# Sequence changes in a minibinder against an anti-sigma factor antagonist

The target was an anti-sigma factor antagonist from Actinomycetes.

Target sequence: MCYNLRVTATPPQLSHLIVAADGEVRVALAGEVDLAVADELHRWLTGAAGDHPGLPVVVDMSAVTFIDSSGIRAFVRARADVTAAGCGMRLVNTTGMALRVLQVAGVYTHLSGEPVE

Starting binder sequence: MSLEEESDKIYEYYKKKFSKFKNGEEVFSYLLKIFDGIPLEKKEKLFSKKEIKEFRENILRKKEKYKNNKNLEDYLGYAVSAGLIIKEILRRP

Computed backbone of the complex, before any changes:
Amino acid sequence: MCYNLRVTATPPQLSHLIVAADGEVRVALAGEVDLAVADELHRWLTGAAGDHPGLPVVVDMSAVTFIDSSGIRAFVRARADVTAAGCGMRLVNTTGMALRVLQVAGVYTHLSGEPVE
Amino acid sequence: MSLEEESDKIYEYYKKKFSKFKNGEEVFSYLLKIFDGIPLEKKEKLFSKKEIKEFRENILRKKEKYKNNKNLEDYLGYAVSAGLIIKEILRRP
Repeated sequence: MCYNLRVTATPPQLSHLIVAADGEVRVALAGEVDLAVADELHRWLTGAAGDHPGLPVVVDMSAVTFIDSSGIRAFVRARADVTAAGCGMRLVNTTGMALRVLQVAGVYTHLSGEPVE
Repeated sequence: MSLEEESDKIYEYYKKKFSKFKNGEEVFSYLLKIFDGIPLEKKEKLFSKKEIKEFRENILRKKEKYKNNKNLEDYLGYAVSAGLIIKEILRRP
């Protein structure tokens, strides 16, 4: 939006990178998490667990600028499925408006494992 | 109650609340009207000036994006999240 309104193709709404190292599978996300990406996000997270049995899935939220209730539901369902597969899942580096939405929705502690302020 | 069940109840509550509106314009205009009616001092108890500005800009952007969209499911996620933020601001004494 803030770059080129008429010329530049719309960047992907949500980008991801999966790296297995140091005893974990890190899934780095960038962009907005909403209904448009909910199914893909679920597949990325459950796939990360399936591809790396026994490793915790650590979701790096540092580049996530917003999350809506559809995105929250995707994380909640993904966490349930990843846990059922024998892996842990947690969000790390959540900041800005995404953090506020998670806190207000009452899910931040459950998804991150961090205390509520 | 599971985290998934709690999330679904919030989603369904707002889905019912917003279903009476005609389109995205009406939903986000309603939310914006409530937000703009809250004193800045009260908003600043919970959120920085930057977060307040970004939140309002997001609502305006979604209002325009979904102006003529009658399918609530396309924008309900944003509307629920915005409603939760507004409710938390209003809940504080």

All structures and effects on binding described here were computed predictions, and none was measured.

## L3E+E4N+E73S

For the binder mutant L3E+E4N+E73S, the predicted call was reduced binding, so the starting design remained the reference, the best design so far. Binder L3 had rested against target V76, V107 and H110, binder E4 had met target V76 and R77, and binder E73 had only grazed target L35. The mutant could not be placed reliably on the target. A charge at position 3 may have suited its largely nonpolar surroundings poorly, but that change was not tested alone.

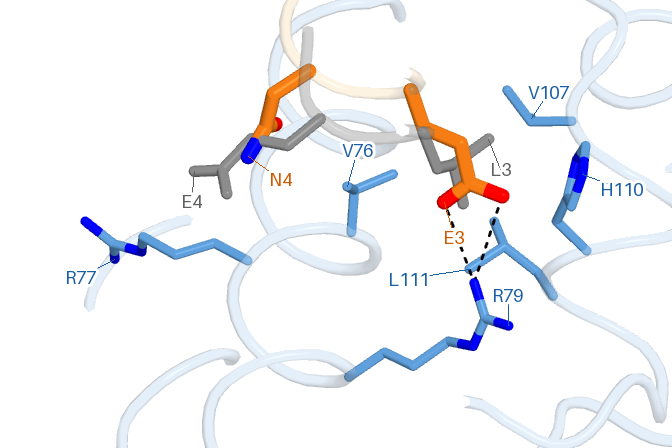
L3E and E4N near target V76, R77, V107 and H110, with old side chains in gray, new ones in orange and target residues in blue. Only one of the repeated predictions is pictured each time, with dashes for its possible hydrogen bonds; the text counts only contacts that most of the models share.

## F47L

F47L was a predicted gain for binding and became the reference. This binder loop residue lay against target R100 both as phenylalanine and as leucine. The smaller side chain may have fitted the arginine's hydrocarbon stem more comfortably, although the unchanged contact did not explain the gain.

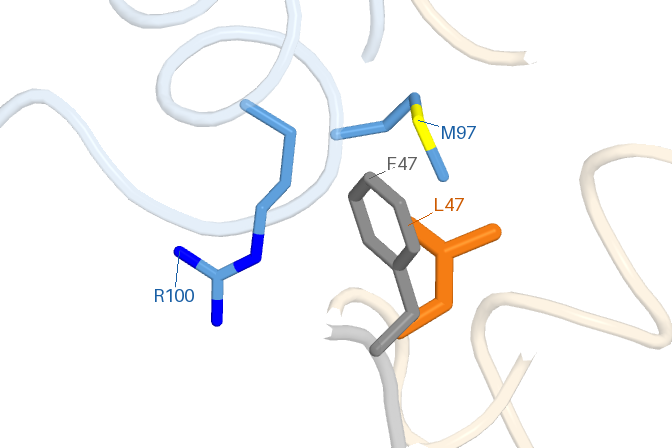
F47L beside target M97 and R100.

## L84F

With L84F introduced, modelled affinity fell, and leucine stayed. Either residue, on binder helix 5, touched target A105. The mutant even added contacts elsewhere, including a salt bridge from binder K62 to target E32. These gave no clear reason for the loss, though the ring may have been too bulky so close to the target helix.

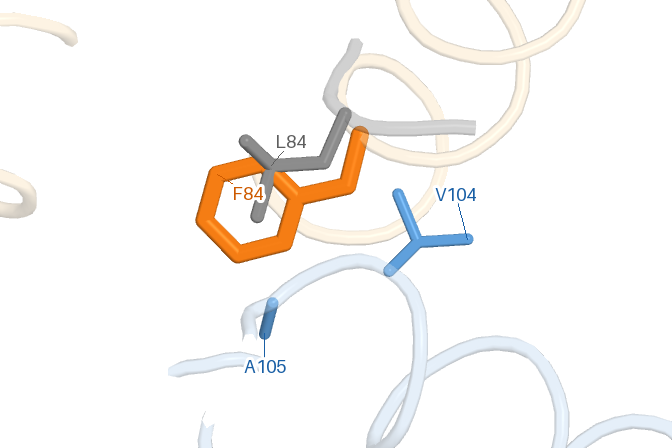
L84F beside target V104 and A105.

## I85N

The bottom line on I85N was far poorer predicted binding, and it was dropped. From helix 5, binder I85 had nestled against target R100, V101 and V104, whereas the mutant had no dependable bound arrangement. Asparagine's amide needs hydrogen-bond partners that valine side chains cannot supply, so this patch probably called for a nonpolar residue.

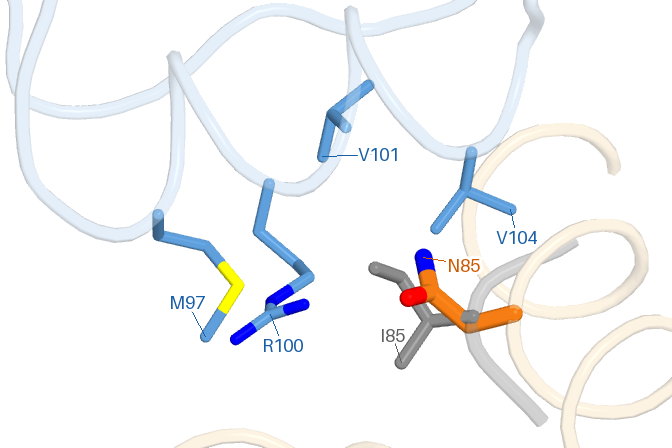
I85N among target M97, R100, V101 and V104.

## Y11W+L46S+L84F

The prediction for Y11W+L46S+L84F was greatly reduced binding, leaving the reference unchanged. Binder Y11 had leaned on target R73, binder L46 had made a backbone hydrogen bond to target R100, and binder L84 had touched target A105. No trustworthy complex emerged for the mutant. L84F alone had done less harm, suggesting that at least one of the other changes added to the cost.

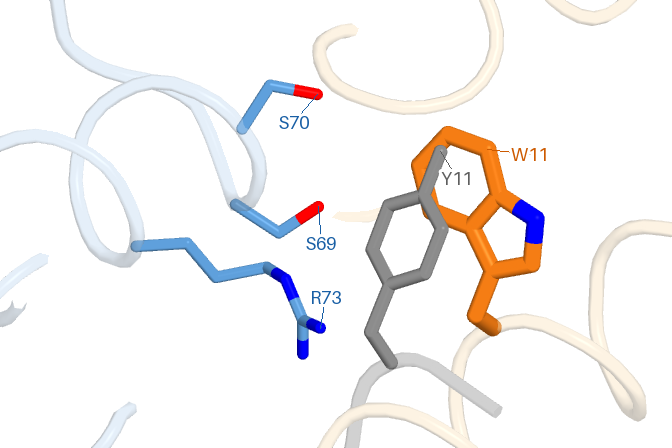
Y11W near target S69, S70 and R73.

## Y78D

Y78D was a large predicted loss for binding and was not kept. Binder Y78, on helix 5, had lain against target F66 and made a backbone hydrogen bond to target D68. With aspartate, the binder's placement became uncertain. The change removed a broad packing surface and put a negative charge near an acidic part of the target, where it was probably repelled.

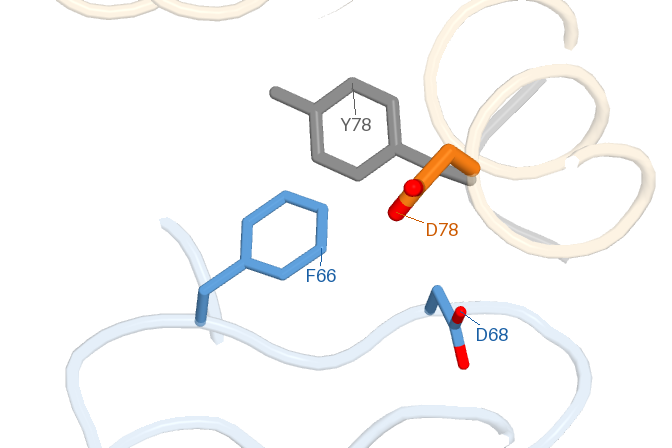
Y78D beside target F66 and D68.

## N58W

With N58W introduced, predicted affinity rose, and the change joined F47L in the reference. The asparagine on binder helix 4 had scarcely reached target F66. Tryptophan packed against that ring and hydrogen-bonded to target E32, a pairing suited to an indole, with its wide face and NH donor.

Nearby, binder F55 gained contact with target F66, and binder K62 formed a salt bridge with target E32. The gains apparently outweighed losses elsewhere, such as the contact between binder Y11 and target R73.

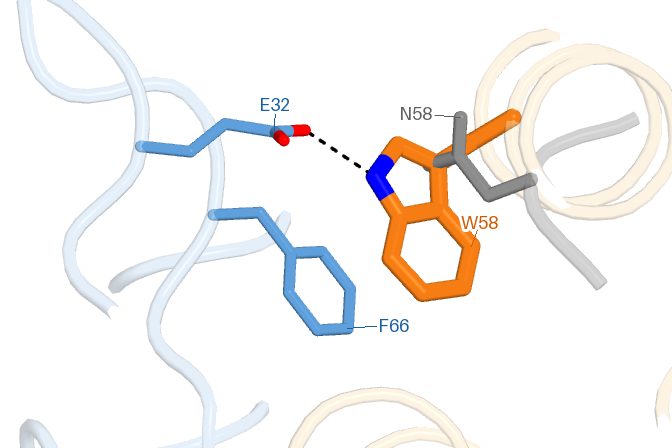
N58W beside target E32 and F66.

## Y78R

The verdict on Y78R was much poorer predicted binding, so tyrosine stayed. In the current reference, binder Y78 hydrogen-bonded to target E32 and D34 and also lay against target F66 and D68. Arginine formed salt bridges with E32 and D34 but left D68, while binder L46, L47 and F55 lost contacts with target R100, M97 and F66, respectively. Matching charges seemingly could not repay this wider disturbance.

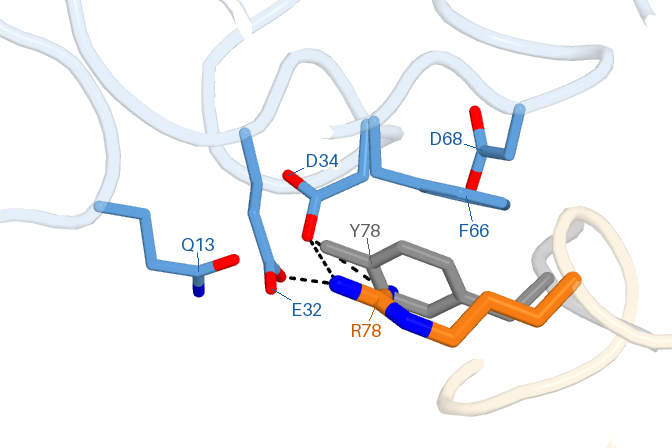
Y78R among target Q13, E32, D34, F66 and D68.

## Y11E

For Y11E, the predicted call was enhanced binding, and the change was carried forward. By now the tyrosine on binder helix 1 only brushed target S69 and S70. Glutamate made a hydrogen bond to target S69 and a salt bridge with target R73. The benefit probably came from exchanging an underused ring for a carboxylate that complemented both a hydroxyl and a positive charge.

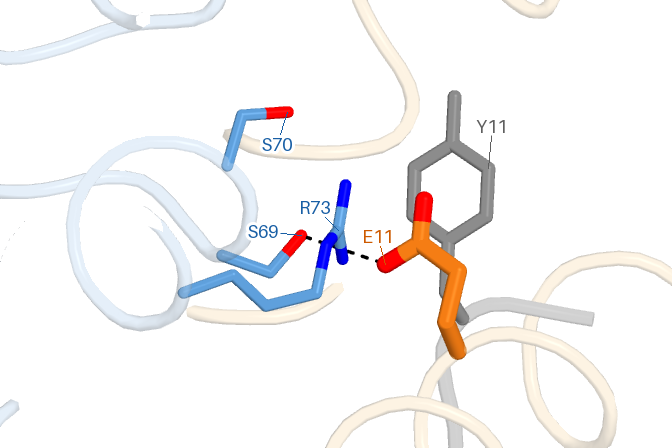
Y11E near target S69, S70 and R73.

## E4D+F55Y+E73D

E4D+F55Y+E73D was a loss for modelled binding and was set aside. Binder D4 stayed against target R77 and added a salt bridge to it, while binder position 73 still hardly met target L35. On helix 4, binder F55 had touched target F66 and M97, but tyrosine kept only M97. Its hydroxyl may have been awkward between those nonpolar groups, though the combined changes left the cause open.

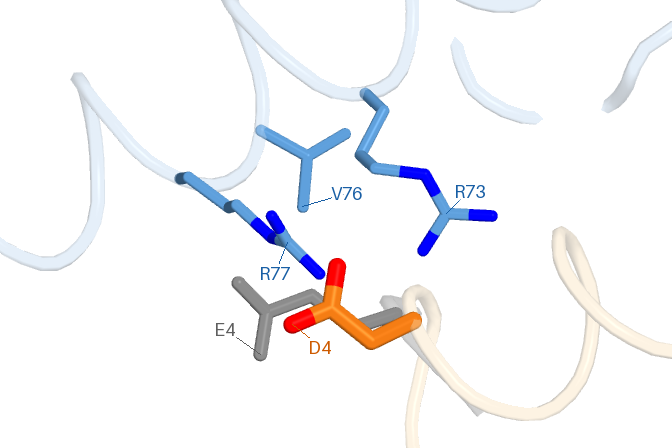
E4D near target R73, V76 and R77.

## L46V+L84F+I85E

With L46V+L84F+I85E introduced, computed affinity fell steeply, and the reference stood. Binder L46 had engaged target R100, binder L84 had met target A105, and binder I85 had covered target M97, R100, V101 and V104. The mutant found no convincing position on the target. Burying glutamate in that mostly nonpolar patch was a plausible cause, consistent with I85N, but L84F was already unfavorable and L46V could also have contributed.

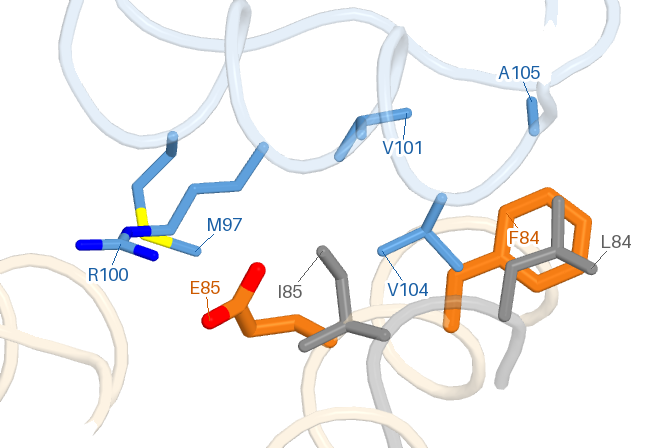
I85E and L84F near target M97, R100, V101, V104 and A105.

## Y78L

The bottom line on Y78L was improved predicted binding, making this mutant the reference. Leucine gave up the tyrosine's hydrogen bonds to target Q13, E32 and D34 and its contact with target F66. It stayed against target D34 and D68, with a backbone hydrogen bond to the latter. Binder G77 and V80 also lost contacts with target S69.

The contacts alone did not account for the improvement. Alongside Y78D and Y78R, it suggested a preference for an uncharged side chain, perhaps because polar groups must shed water before they can bond across an interface.

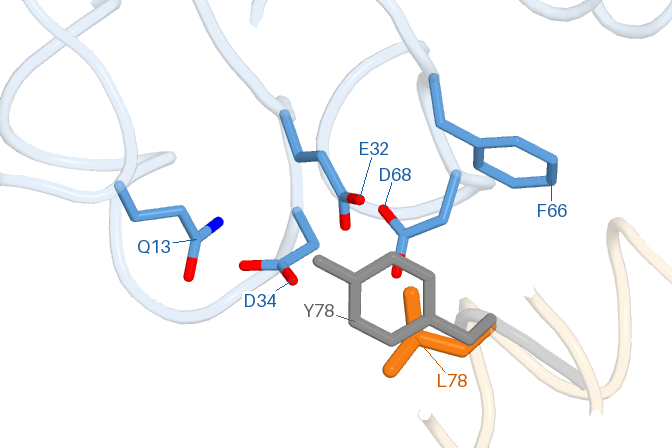
Y78L among target Q13, E32, D34, F66 and D68.

## L46F+K62A+I85V

L46F+K62A+I85V was predicted to reduce binding and was not retained. Binder F46 kept its interactions with target R100 and also reached target V104. However, binder A62 could not form the lysine's salt bridge with target E32, and binder V85 retained only target M97 among the isoleucine's partners. Either shortened side chain could have been costly, as could the bonds lost between binder helix 1 and target R73 and R77.

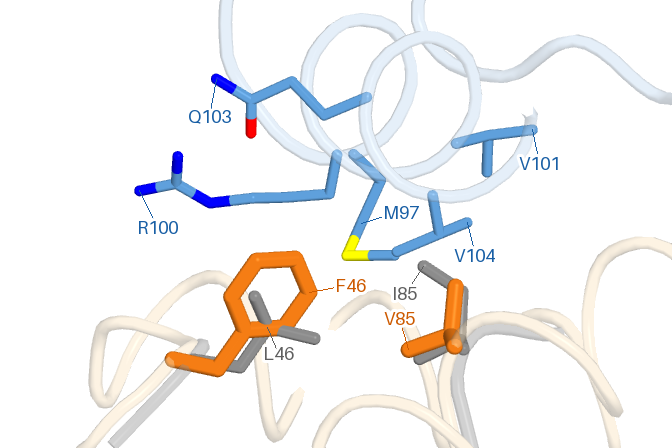
I85V and L46F near target M97, R100, V101 and V104.

## S7Y+W58M+I85F

S7Y+W58M+I85F was a heavy predicted loss for binding and was discarded. Binder Y7 traded the serine's hydrogen bond to target R73 for packing against target S69, I72 and V107 and a hydrogen bond to the target A105 backbone. Binder M58 still met target F66, and binder F85 kept the isoleucine's partners. Binder L46 and L47, though, stopped packing against target R100. The new rings may have shifted the binder, but no single change could be blamed.

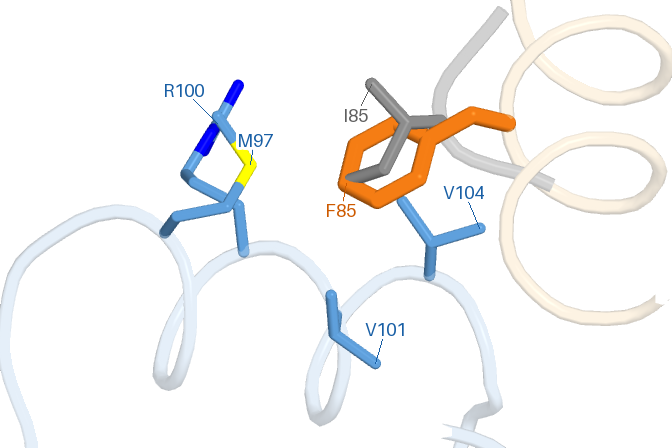
I85F among target M97, R100, V101 and V104.

## E51Q+G77Q+I85Y

With E51Q+G77Q+I85Y introduced, expected affinity dropped sharply, and none of the changes was kept. Binder E51 had lain along target G96, M97 and R100, forming a salt bridge with the arginine. Binder G77 had skimmed target D68, S69 and S70, and binder I85 had occupied the patch around target V101. The mutant's complex was too uncertain to interpret, although added bulk at positions 77 and 85 could have kept helix 5 from seating.

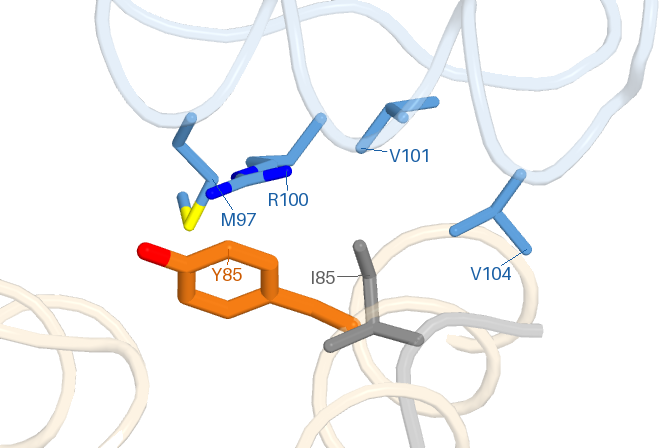
I85Y among target M97, R100, V101 and V104.

## S81L

The verdict on S81L was far poorer modelled binding, so serine remained. On helix 5, binder S81 had fitted among target F66, D68 and V101 while hydrogen-bonding to the backbone of target S69. Leucine touched target I67, D68 and V101 but had no hydroxyl for that bond. Binder F55 also lost target F66, and binder L84 lost target A105, suggesting that the larger side chain pried neighboring surfaces apart.

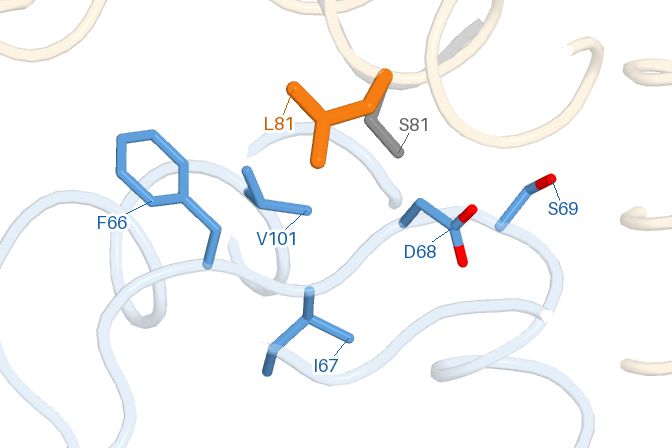
S81L among target F66, I67, D68, S69 and V101.

## G77N

For G77N, the predicted call was strongly reduced binding, and glycine was retained. Where the glycine on binder helix 5 had made only glancing contact, asparagine pressed against target D68 and hydrogen-bonded to target S69 and S70. Yet binder E4 lost its salt bridge with target R77, and binder S7 its hydrogen bond to target R73. Making room for a side chain here probably displaced helix 1.

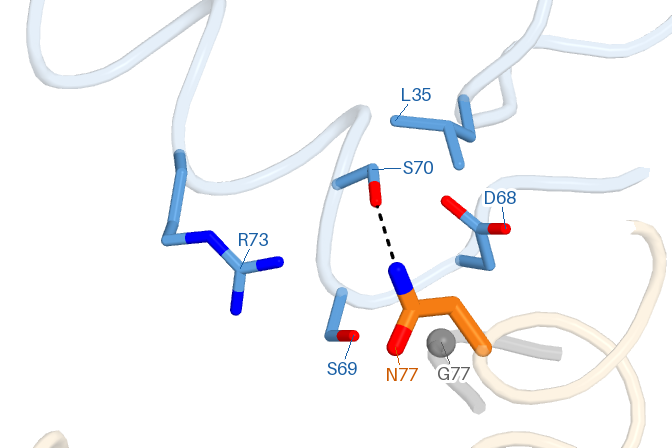
G77N near target D68, S69, S70 and R73.

## S7L+E51L+D74I

S7L+E51L+D74I was a predicted gain for binding and became the reference. Binder L7 replaced a hydrogen bond to target R73 with packing against target I72 and R73. Binder L51 gave up the salt bridge with target R100 but stayed against target G96 and M97, while binder position 74 remained at the fringe of target L35. Elsewhere, binder L46 reached target V104 and binder V80 regained target S69. Better nonpolar matching was a reasonable explanation, though the credit could not be divided among the changes.

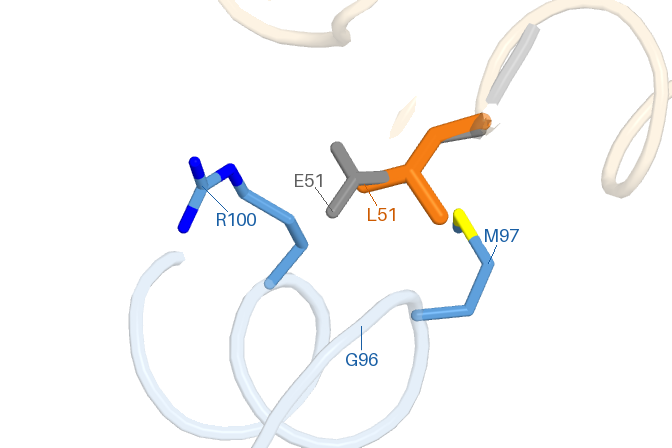
E51L beside target G96, M97 and R100.

## The resulting design and the target's preferences

The best design overall carried S7L+Y11E+F47L+E51L+N58W+D74I+Y78L. It was predicted to bind far better than the start, with a confidently modelled interface.

Its sequence was: MSLEEELDKIEEYYKKKFSKFKNGEEVFSYLLKIFDGIPLEKKEKLLSKKLIKEFREWILRKKEKYKNNKNLEIYLGLAVSAGLIIKEILRRP

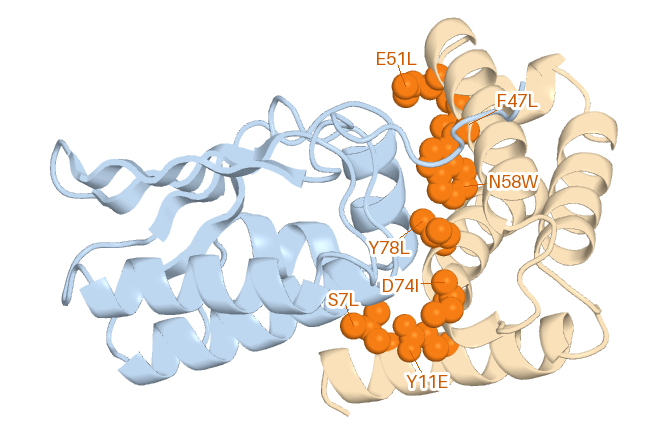
The whole final complex, with the target in pale blue, the binder in pale orange and side chains that differ from the start as orange spheres.

The predictions favored a closely seated binder helix 5, with glycine at 77 and a small hydrogen-bonding serine at 81 against target D68 and S69. They preferred leucine at binder positions 78 and 84, and isoleucine at 85 over target M97, R100, V101 and V104.

Around that core, they favored binder W58 and F55 beside target F66, binder K62 near target E32, and leucines at binder positions 46, 47 and 51 around target M97 and R100. On helix 1, acidic binder residues E4, D8 and E11 complemented the positive patch of target R73 and R77, while binder L7 met target I72. Among these outer positions, only 11, 47 and 58 were supported by single changes.

The predictions disfavored charge of either sign at binder position 78, a polar residue at 85, an aromatic ring at 84, and extra bulk at 77 or 81. New hydrogen bonds or salt bridges were no assurance of better predicted binding when contacts elsewhere gave way.